# Side-chain changes in an antibody Fv against a Pantoea DjlA-domain protein

The target is the co-chaperone DjlA N-terminal domain-containing protein from Pantoea sp. ICBG 1758.

Target sequence, possibly one domain of the protein: MRVSDLTLMEFIARINVMNLALFANGEVNEDLKPAITELIEALDLSEEGRFLCRKLMSRQQAELERDFHTALDQLFFSLEPVADWPNMAHRVQVIYMVLVEEKGELTESEITLAQELAETLALDVDYYLDRTD

Starting Fv, numbered sequentially along each chain: VH: EVQLQESGPSLVKPSQTLSLTCSVTGDSITKNFWSWIRKFPGNKLEYMGYISYNGNTYYHPSLKSRISITRDTSKNQYYLQLNSVTTEDTATYYCARGNLDYWGQGTSVTVSS VL: DIVLTQSPATLSVTPGDSVSLSCRASQSVSVLLHWYQQKSHESPRLLIKYESYRASGIPSRFSGSGSGTDFTLSINSVETEDFGMYFCQQAFTLPFTFGGGTKLEIK

Predicted complex (target, then binder):
């Protein structure tokens, strides 16, 4: 998918939930970086899109490391508008789920964040968690 | 390249509906999202809302009861309707693409008896 | 709503001076802070996206930096065409909001 075919809102939301998955257990999960790179490369980003991606991920990582709880609250707050767009919300939730499921069973922290994400996106989390049970 | 142009009345009476048109050339309104912004006397800018590529809308909470943003894809135009205007709605109105990278020239609207 | 406070309200300078314009957000807006210039009788012109990414066609004398809540637009060696209003805008969450502006004027 090209950036010209995505709204900026969806692009930012996708990066945010990639970071959410990356930090779902309180610190960077290095094992997810190849999968995240693949998802980003599939977007065929412009120079501007690559700049935003790097800048956003770096800033969010620094904020999560400095004050994890506050950074998560701000991340979820930024996602609230996505709820008005059910198809976008679904795609954003799926990105999170695919990443955290990469290594098998979800941790309790990953499940809790999946539930908070679904609530923020006005989605039924049971639909997404049932496929893991 | 991408150009946006506002059109509509420059004077509207209180309690009436303000209706503006944004004509877009060089891009399709079925791609990206399309915004309305206004600038009050005193240089205060307010983001009013948008209409998206698939027709979904967002409205500023303070305007939600009186604002409507619609489009006509066959004309490549989108529209602002602001009901029940007062003198506090006197402003320059702009249409703008998505991330506010392209703006129209603006149209001055005065709400006065 | 996120409040953006710009300071100073007015900067009076001579061409050739270097200046910094401040924008402070009421909460973190991450990197999603943009800067616009608006000259008299013109529409706003996008200068800087995402805190520090210069828009196409913008001279290198304009630069941006920030910390999530405190942002700076810098103009190195002001030119006569630079006089006008400058606004910051956050795109972190809806509704998008603008600062009150800084007027850059000739001394």
């Amino acid at each position: 998918m090209r950036v010209s075919d995505l709204t900026l809102m969806e692009f930012i939301a996708r990066i945010n939930v990639m970071n959410l998955a990356l930090f779902a257990n309180g610190e960077v999960n290095e094992d997810l970086k190849p999968a995240i790179t693949e998802l980003i490369e599939a977007l065929d980003l412009s120079e501007e899109g690559r700049f935003l991606c790097r800048k956003l991920m770096s800033r969010q990582q620094a904020e999560l490391e400095r004050d994890f709880h506050t950074a998560l609250d701000q991340l979820f707050f930024s996602l609230e508008p996505v709820a008005d767009w059910p198809n976008m919300a679904h795609r954003v939730q799926v990105i999170y789920m695919v990443l955290v499921e990469e290594k098998g069973e979800l941790t309790e922290s990953e499940i809790t964040l999946a539930q908070e994400l679904a609530e923020t996106l006005a989605l039924d989390v049971d639909y997404y968690l049932d496929r893991t049970d | 390249e991408v150009q946006l142009q506002e059109s509509g009345p420059s004077l509207v009476k209180p309690s009436q509906t303000l209706s503006l048109t944004c004509s877009v050339t060089g891009d399709s309104i079925t791609k990206n999202f399309w915004s309305w912004i206004r600038k009050f006397p005193g240089n205060k800018l307010e983001y009013m809302g948008y209409i998206s590529y698939n027709g979904n809308t967002y409205y500023h909470p303070s305007l939600k009861s009186r604002i409507s943003i619609t489009r006509d894809t066959s004309k490549n135009q989108y529209y602002l309707q602001l009901n029940s205007v007062t003198t506090e709605d006197t402003a320059t109105y702009y249409c703008a693409r998505g991330n506010l990278d392209y703006w129209g020239q603006g149209t001055s609207v005065t709400v006065s008896s | 709503d996120i409040v953006l406070t710009q300071s100073p309200a007015t900067l009076s300078v001579t061409p050739g001076d270097s200046v910094s314009l401040s924008c402070r957000a009421s909460q973190s807006v991450s990197v999603l802070l943009h800067w616009y210039q608006q000259k008299s009788h013109e529409s706003p012109r996008l200068l800087i996206k995402y805190e520090s990414y210069r828009a196409s066609g913008i001279p290198s004398r304009f630069s941006g930096s920030g910390s999530g809540t405190d942002f700076t637009l810098s103009i190195n060696s002001v030119e006569t065409e630079d006089f006008g209003m400058y606004f910051c805008q956050q795109a972190f969450t809806l509704p998008f909001t603008f600062g009150g502006g800084t007027k850059l004027e000739i001394k």

All structures and binding effects here are computed estimates that experiments would have to confirm.

## Light-chain contacts from target Glu48 to Glu63

The first variant changes light serine 28 to phenylalanine and light tyrosine 50 to glutamine, and computed binding goes down sharply. In the starting design, light Ser28 in CDR-L1 hydrogen-bonds to target Glu63. Light Tyr50 in CDR-L2 hydrogen-bonds to target Glu48 and lies against Glu48, Phe51 and Leu52. The variant cannot be placed reliably on the target, so its contacts are unknown. Either change could be responsible, since phenylalanine lacks serine's hydroxyl and glutamine lacks tyrosine's ring.

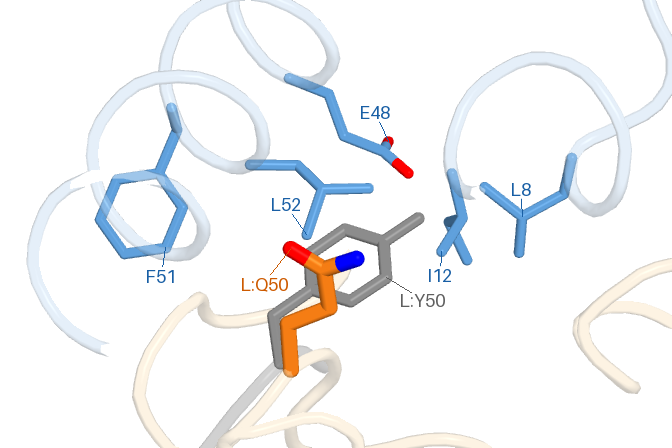
Light tyrosine 50 to glutamine, with the old side chain in gray, the new one in orange, and target residues including Glu48, Phe51 and Leu52 in blue. The close-ups each come from a single predicted structure, whose polar contacts are dashed; the discussion ignores those that don't recur across predictions.

Changing heavy asparagine 99 to tyrosine and light valine 31 to glutamate also gives a much lower predicted affinity than the starting design, which stays the best design so far. Heavy Asn99 in CDR-H3 originally meets target Leu8, while light Val31 in CDR-L1 rests against target Lys55, Leu56 and Arg59. Glutamate might seem to suit these basic neighbors, but no dependable binding arrangement emerges. The site may need a compact nonpolar group, or tyrosine may be too bulky at heavy position 99.

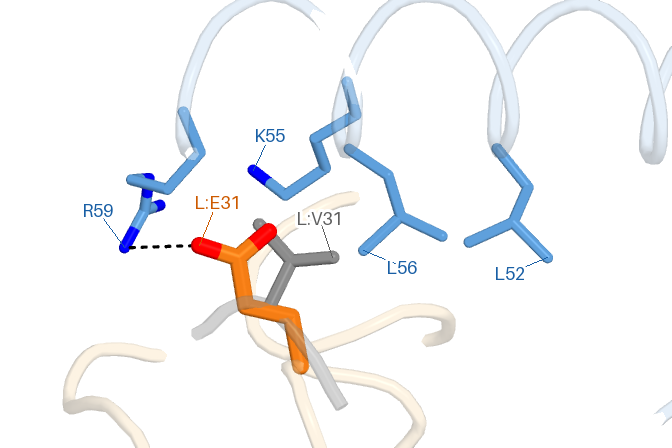
Light valine 31 to glutamate, beside target Leu52, Lys55, Leu56 and Arg59.

## CDR-L3, the heavy-chain loops and their neighbors

With heavy serine 52 changed to aspartate and light leucine 94 to arginine, the modelled interaction gets stronger. Light Leu94 in CDR-L3 contacts target Pro81, whereas the arginine forms a salt bridge with target Asp84. In CDR-H2, heavy Asp52 only grazes target Trp85, against which the serine sat, and heavy Tyr50 loses its contact with that ring. Light Glu51 gains packing against target Lys55. The new salt bridge is a plausible source of the gain, although the changes are not tested separately. Both are carried forward.

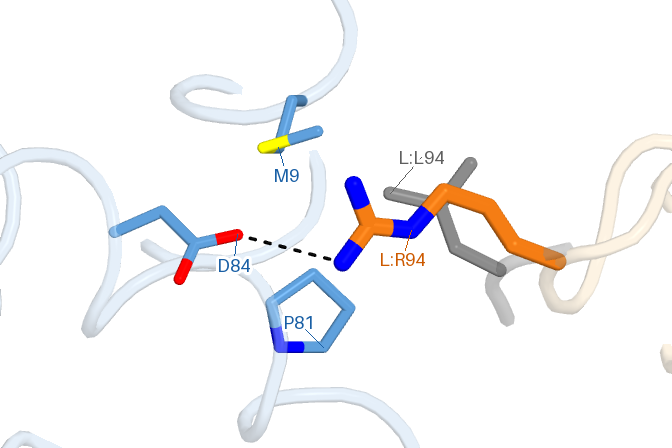
Light leucine 94 to arginine, with target Met9, Pro81 and Asp84.

Built on this design, a variant changing heavy asparagine 99 to arginine and light leucine 32 to glycine is expected to be a far weaker binder. In the best design so far, heavy Asn99 only brushes target Met1, but light Leu32 in CDR-L1 makes a hydrophobic contact with target Ile12. The variant's position on the target is uncertain. Glycine removes the side chain that covers Ile12, and a long, charged arginine may be hard to accommodate in CDR-H3.

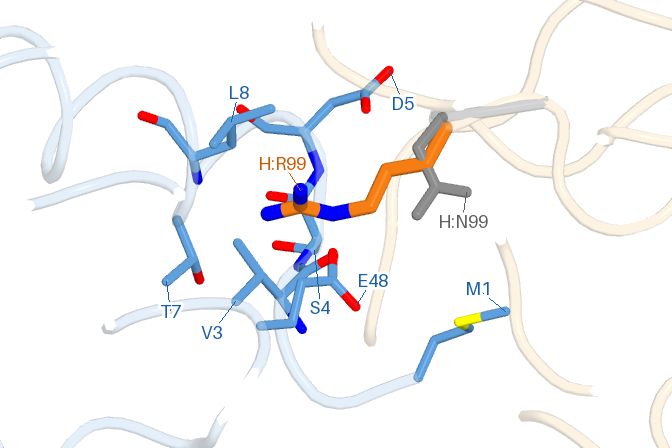
Heavy asparagine 99 to arginine, among target residues including Met1, Asp5, Thr7 and Leu8.

Predicted affinity is lower when heavy tyrosine 53 is changed to tryptophan and light phenylalanine 92 to isoleucine. Heavy Tyr53 in CDR-H2 has no consistent target contact at this stage, and the larger tryptophan reaches target Thr7. In CDR-L3, however, light Phe92 spans target Phe77 and Ser78, while isoleucine retains only Ser78. Losing the contact between aromatic residues may outweigh the gain at Thr7. Neither change is kept.

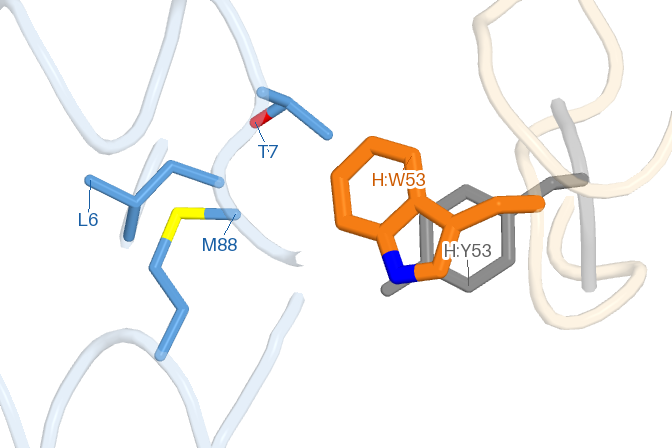
Heavy tyrosine 53 to tryptophan, near target Leu6, Thr7 and Met88.

The combination of heavy phenylalanine 33 to lysine and light lysine 49 to arginine is predicted to destabilize the complex greatly. Heavy Phe33 in CDR-H1 has no stable partner on the target, whereas light Lys49, a framework residue, packs against target Glu48 and forms a salt bridge with it. The variant binds in a different orientation, with light Arg49 paired with target Glu101 and heavy Lys33 just reaching target Asp130. Keeping a positive charge at light position 49 thus does not preserve the original pairing here, though either change could drive the rearrangement.

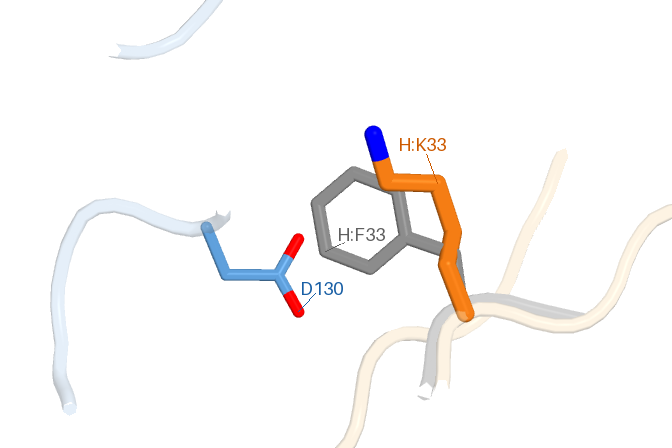
Heavy phenylalanine 33 to lysine, with target Asp130.

## Light-chain contacts at target Phe51 and Phe77

Computed binding drops steeply on changing light tyrosine 50 to asparagine and light tyrosine 53 to arginine. In the best design so far, both CDR-L2 tyrosines lie against target Glu48 and Phe51, and light Tyr50 also contacts target Leu52 and hydrogen-bonds to Glu48. The variant yields no well-defined complex. Its polar side chains probably cannot replace the broad aromatic surface covering this partly hydrophobic stretch of helix.

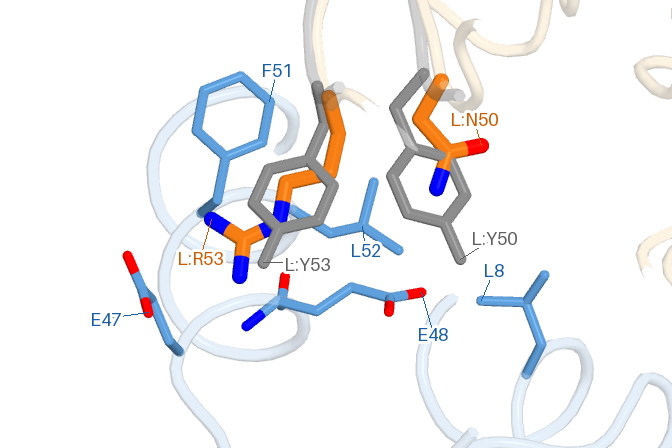
Light tyrosine 50 to asparagine and light tyrosine 53 to arginine, with target residues including Glu48, Phe51 and Leu52.

On its own, light tyrosine 53 to proline makes the modelled interaction much weaker. No reliable binding mode is found, and here the loss traces to a single change. Proline removes the aromatic ring that meets target Glu48 and Phe51, but it also constrains the backbone. The effect could therefore reflect lost packing, a distorted CDR-L2, or both.

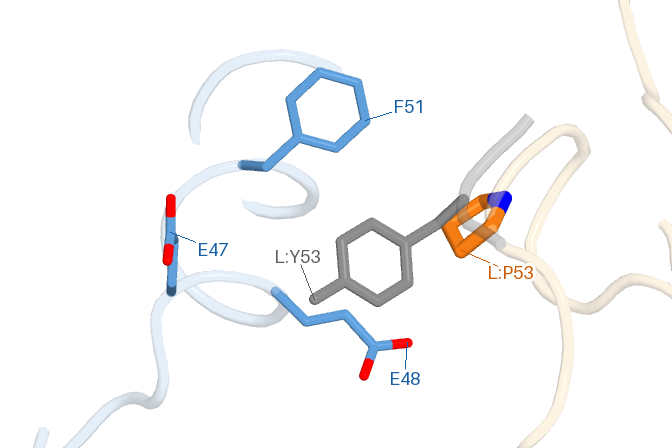
Light tyrosine 53 to proline, beside target Glu47, Glu48 and Phe51.

On its own, light threonine 93 to glycine raises the predicted affinity. Light Thr93 in CDR-L3 sits against target Phe77, which the glycine hardly reaches, but neighboring light Phe92 gains a contact with target Gln74. Removing a branched side chain may give the loop the room or flexibility to seat that ring better. Light Gly93 joins heavy Asp52 and light Arg94 in the best design so far.

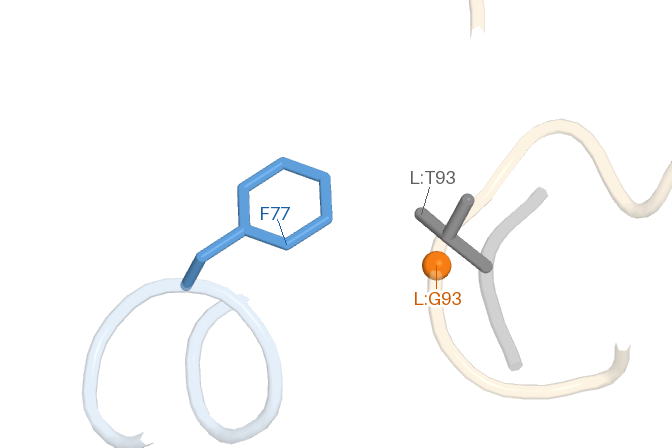
Light threonine 93 to glycine, next to target Phe77.

## CDR-H2 and the surrounding loops

A variant changing heavy tyrosine 53 to tryptophan and light arginine 94 to isoleucine is expected to be a much weaker binder. Heavy Trp53 settles against target Leu6 and Thr7, where the tyrosine only skims Thr7. Light Ile94 keeps the contact with target Pro81 but loses the salt bridge to Asp84. Hydrogen bonds also disappear between light Ser28 and target Glu63 and, through the backbone, between light Ser30 and target Arg59. The result fits a role for the Arg94 charge, but heavy Trp53 has now appeared in two unfavorable variants and may carry its own cost.

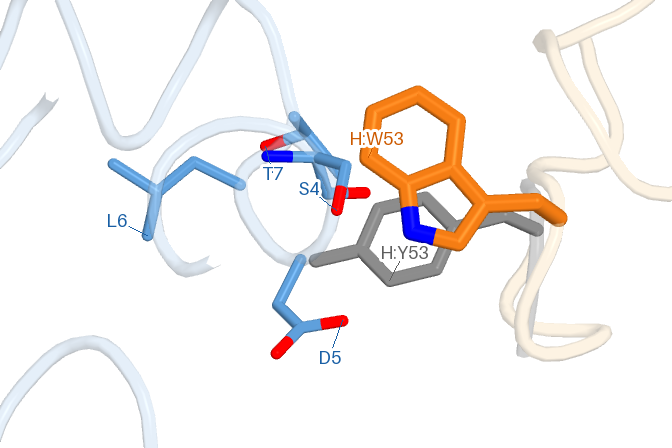
Heavy tyrosine 53 to tryptophan, with target Ser4, Asp5, Leu6 and Thr7.

When heavy tyrosine 53 is changed to glutamate and light tyrosine 50 to asparagine, predicted affinity is far lower. Heavy Tyr53 has only a marginal contact with target Thr7 to lose, while light Tyr50 hydrogen-bonds to target Glu48 and rests on Glu48 and Leu52. The new contacts cannot be assigned with confidence. Every variant replacing light Tyr50 shares this behavior, which suggests that the tyrosine matters, although each also carries another change.

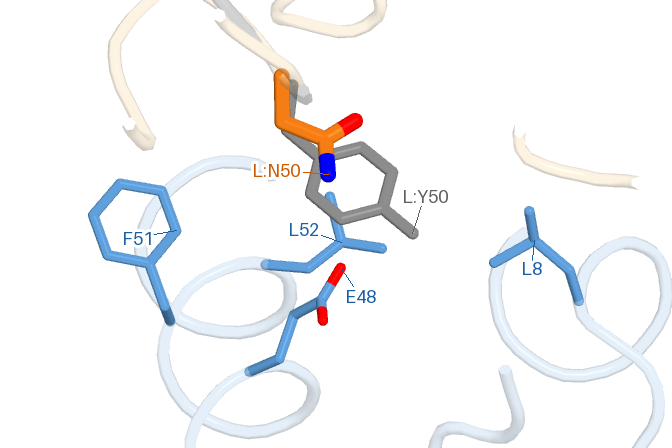
Light tyrosine 50 to asparagine, near target Leu8, Glu48, Phe51 and Leu52.

Changing heavy phenylalanine 33 to leucine and heavy tyrosine 53 to histidine is predicted to stabilize the complex. Heavy Phe33 makes no persistent target contact, and the leucine lightly touches target Met9 and Trp85. At heavy position 53, a faint contact with target Thr7 gives way to an equally faint one with Trp85. These contacts do not explain the gain, though smaller side chains might help the loops fit around Trp85. Both changes enter the best design so far.

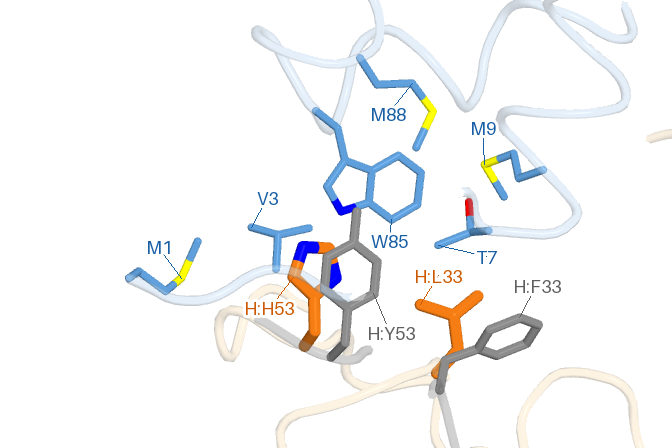
Heavy phenylalanine 33 to leucine and heavy tyrosine 53 to histidine, with target residues including Thr7, Met9 and Trp85.

The modelled interaction gets far weaker on changing heavy tyrosine 50 to arginine and light leucine 32 to isoleucine. In the best design so far, heavy Tyr50 again lies against target Trp85, and light Leu32 against target Ile12. The variant has no convincing placement. Arginine can stack on tryptophan, but here it may bring a charge into a poorly suited space. Isoleucine remains hydrophobic, yet branches closer to the backbone and may fit differently.

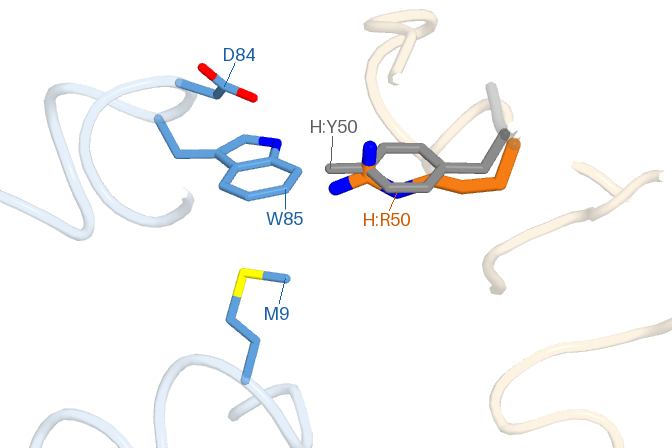
Heavy tyrosine 50 to arginine, beside target Met9, Asp84 and Trp85.

With heavy tyrosine 50 changed to glycine and light glycine 93 to asparagine, computed binding goes down by a large margin. Heavy Gly50 loses the contact with target Trp85, and light Asn93 only grazes target Phe77, as the glycine does, along with Pro81. The Fv shifts, so that heavy Asn56 meets Trp85 and light Ser52 hydrogen-bonds to target Lys55. In exchange, heavy Asp52 loses the hydrogen bond and packing it has with Trp85 in the best design so far, and light Ser28 loses its bond to target Glu63. The missing ring, the added side chain in CDR-L3, or both could cause the shift.

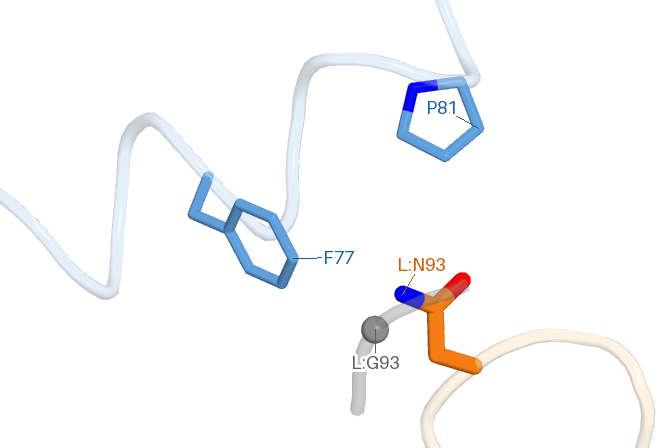
Light glycine 93 to asparagine, with target Phe77 and Pro81.

## The interface as a whole

The best design overall carries heavy Leu33, Asp52 and His53 with light Gly93 and Arg94. Its predicted affinity is much higher than that of the starting design.

Final sequence: VH: EVQLQESGPSLVKPSQTLSLTCSVTGDSITKNLWSWIRKFPGNKLEYMGYIDHNGNTYYHPSLKSRISITRDTSKNQYYLQLNSVTTEDTATYYCARGNLDYWGQGTSVTVSS VL: DIVLTQSPATLSVTPGDSVSLSCRASQSVSVLLHWYQQKSHESPRLLIKYESYRASGIPSRFSGSGSGTDFTLSINSVETEDFGMYFCQQAFGRPFTFGGGTKLEIK

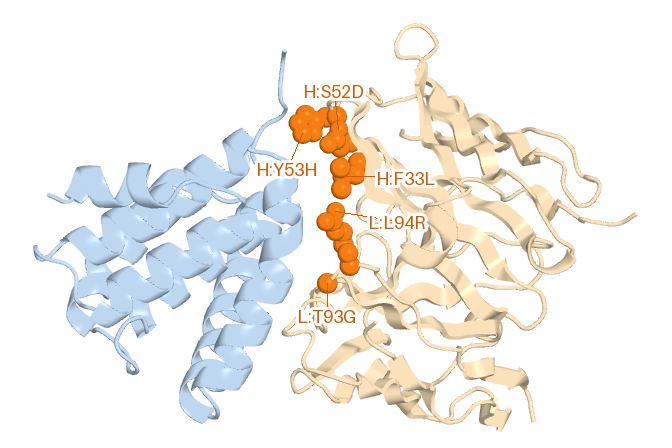
The whole final complex, with the target in pale blue, the binder in pale orange and the side chains that differ from the start as orange spheres.

The predictions favor an interface carried mainly by the light chain, with nonpolar contacts flanked by complementary charges. Aromatic light Tyr50 and Tyr53 cover the target helix around Glu48 and Phe51, and light Phe92 covers target Gln74, Phe77 and Ser78. Aliphatic light Val31 and Leu32 meet target Leu56 and Ile12, respectively. Positive light Lys49 and Arg94 pair with target Glu48 and Asp84, and negative light Glu51 pairs with target Lys55 and Arg59. Light Ser28 supplies a small polar partner for target Glu63, while light Ser30 and Gly66 make backbone hydrogen bonds with Arg59. Glycine at light position 93 is the only favorable change tested alone.

On the heavy chain, the models favor aromatic Tyr50 and hydrogen-bonding Asp52 against target Trp85, with the smaller Leu33 and His53 favored as a pair. Heavy Lys31 remains close to target Arg2, a possible repulsion that no variant tests.

The predictions argue against proline at light position 53. Less directly, because the evidence comes from paired changes, they also disfavor replacing Tyr50 in either chain, disturbing light positions 31 and 32, losing the charge at light position 94, and placing tryptophan at heavy position 53 or a large side chain at heavy position 99.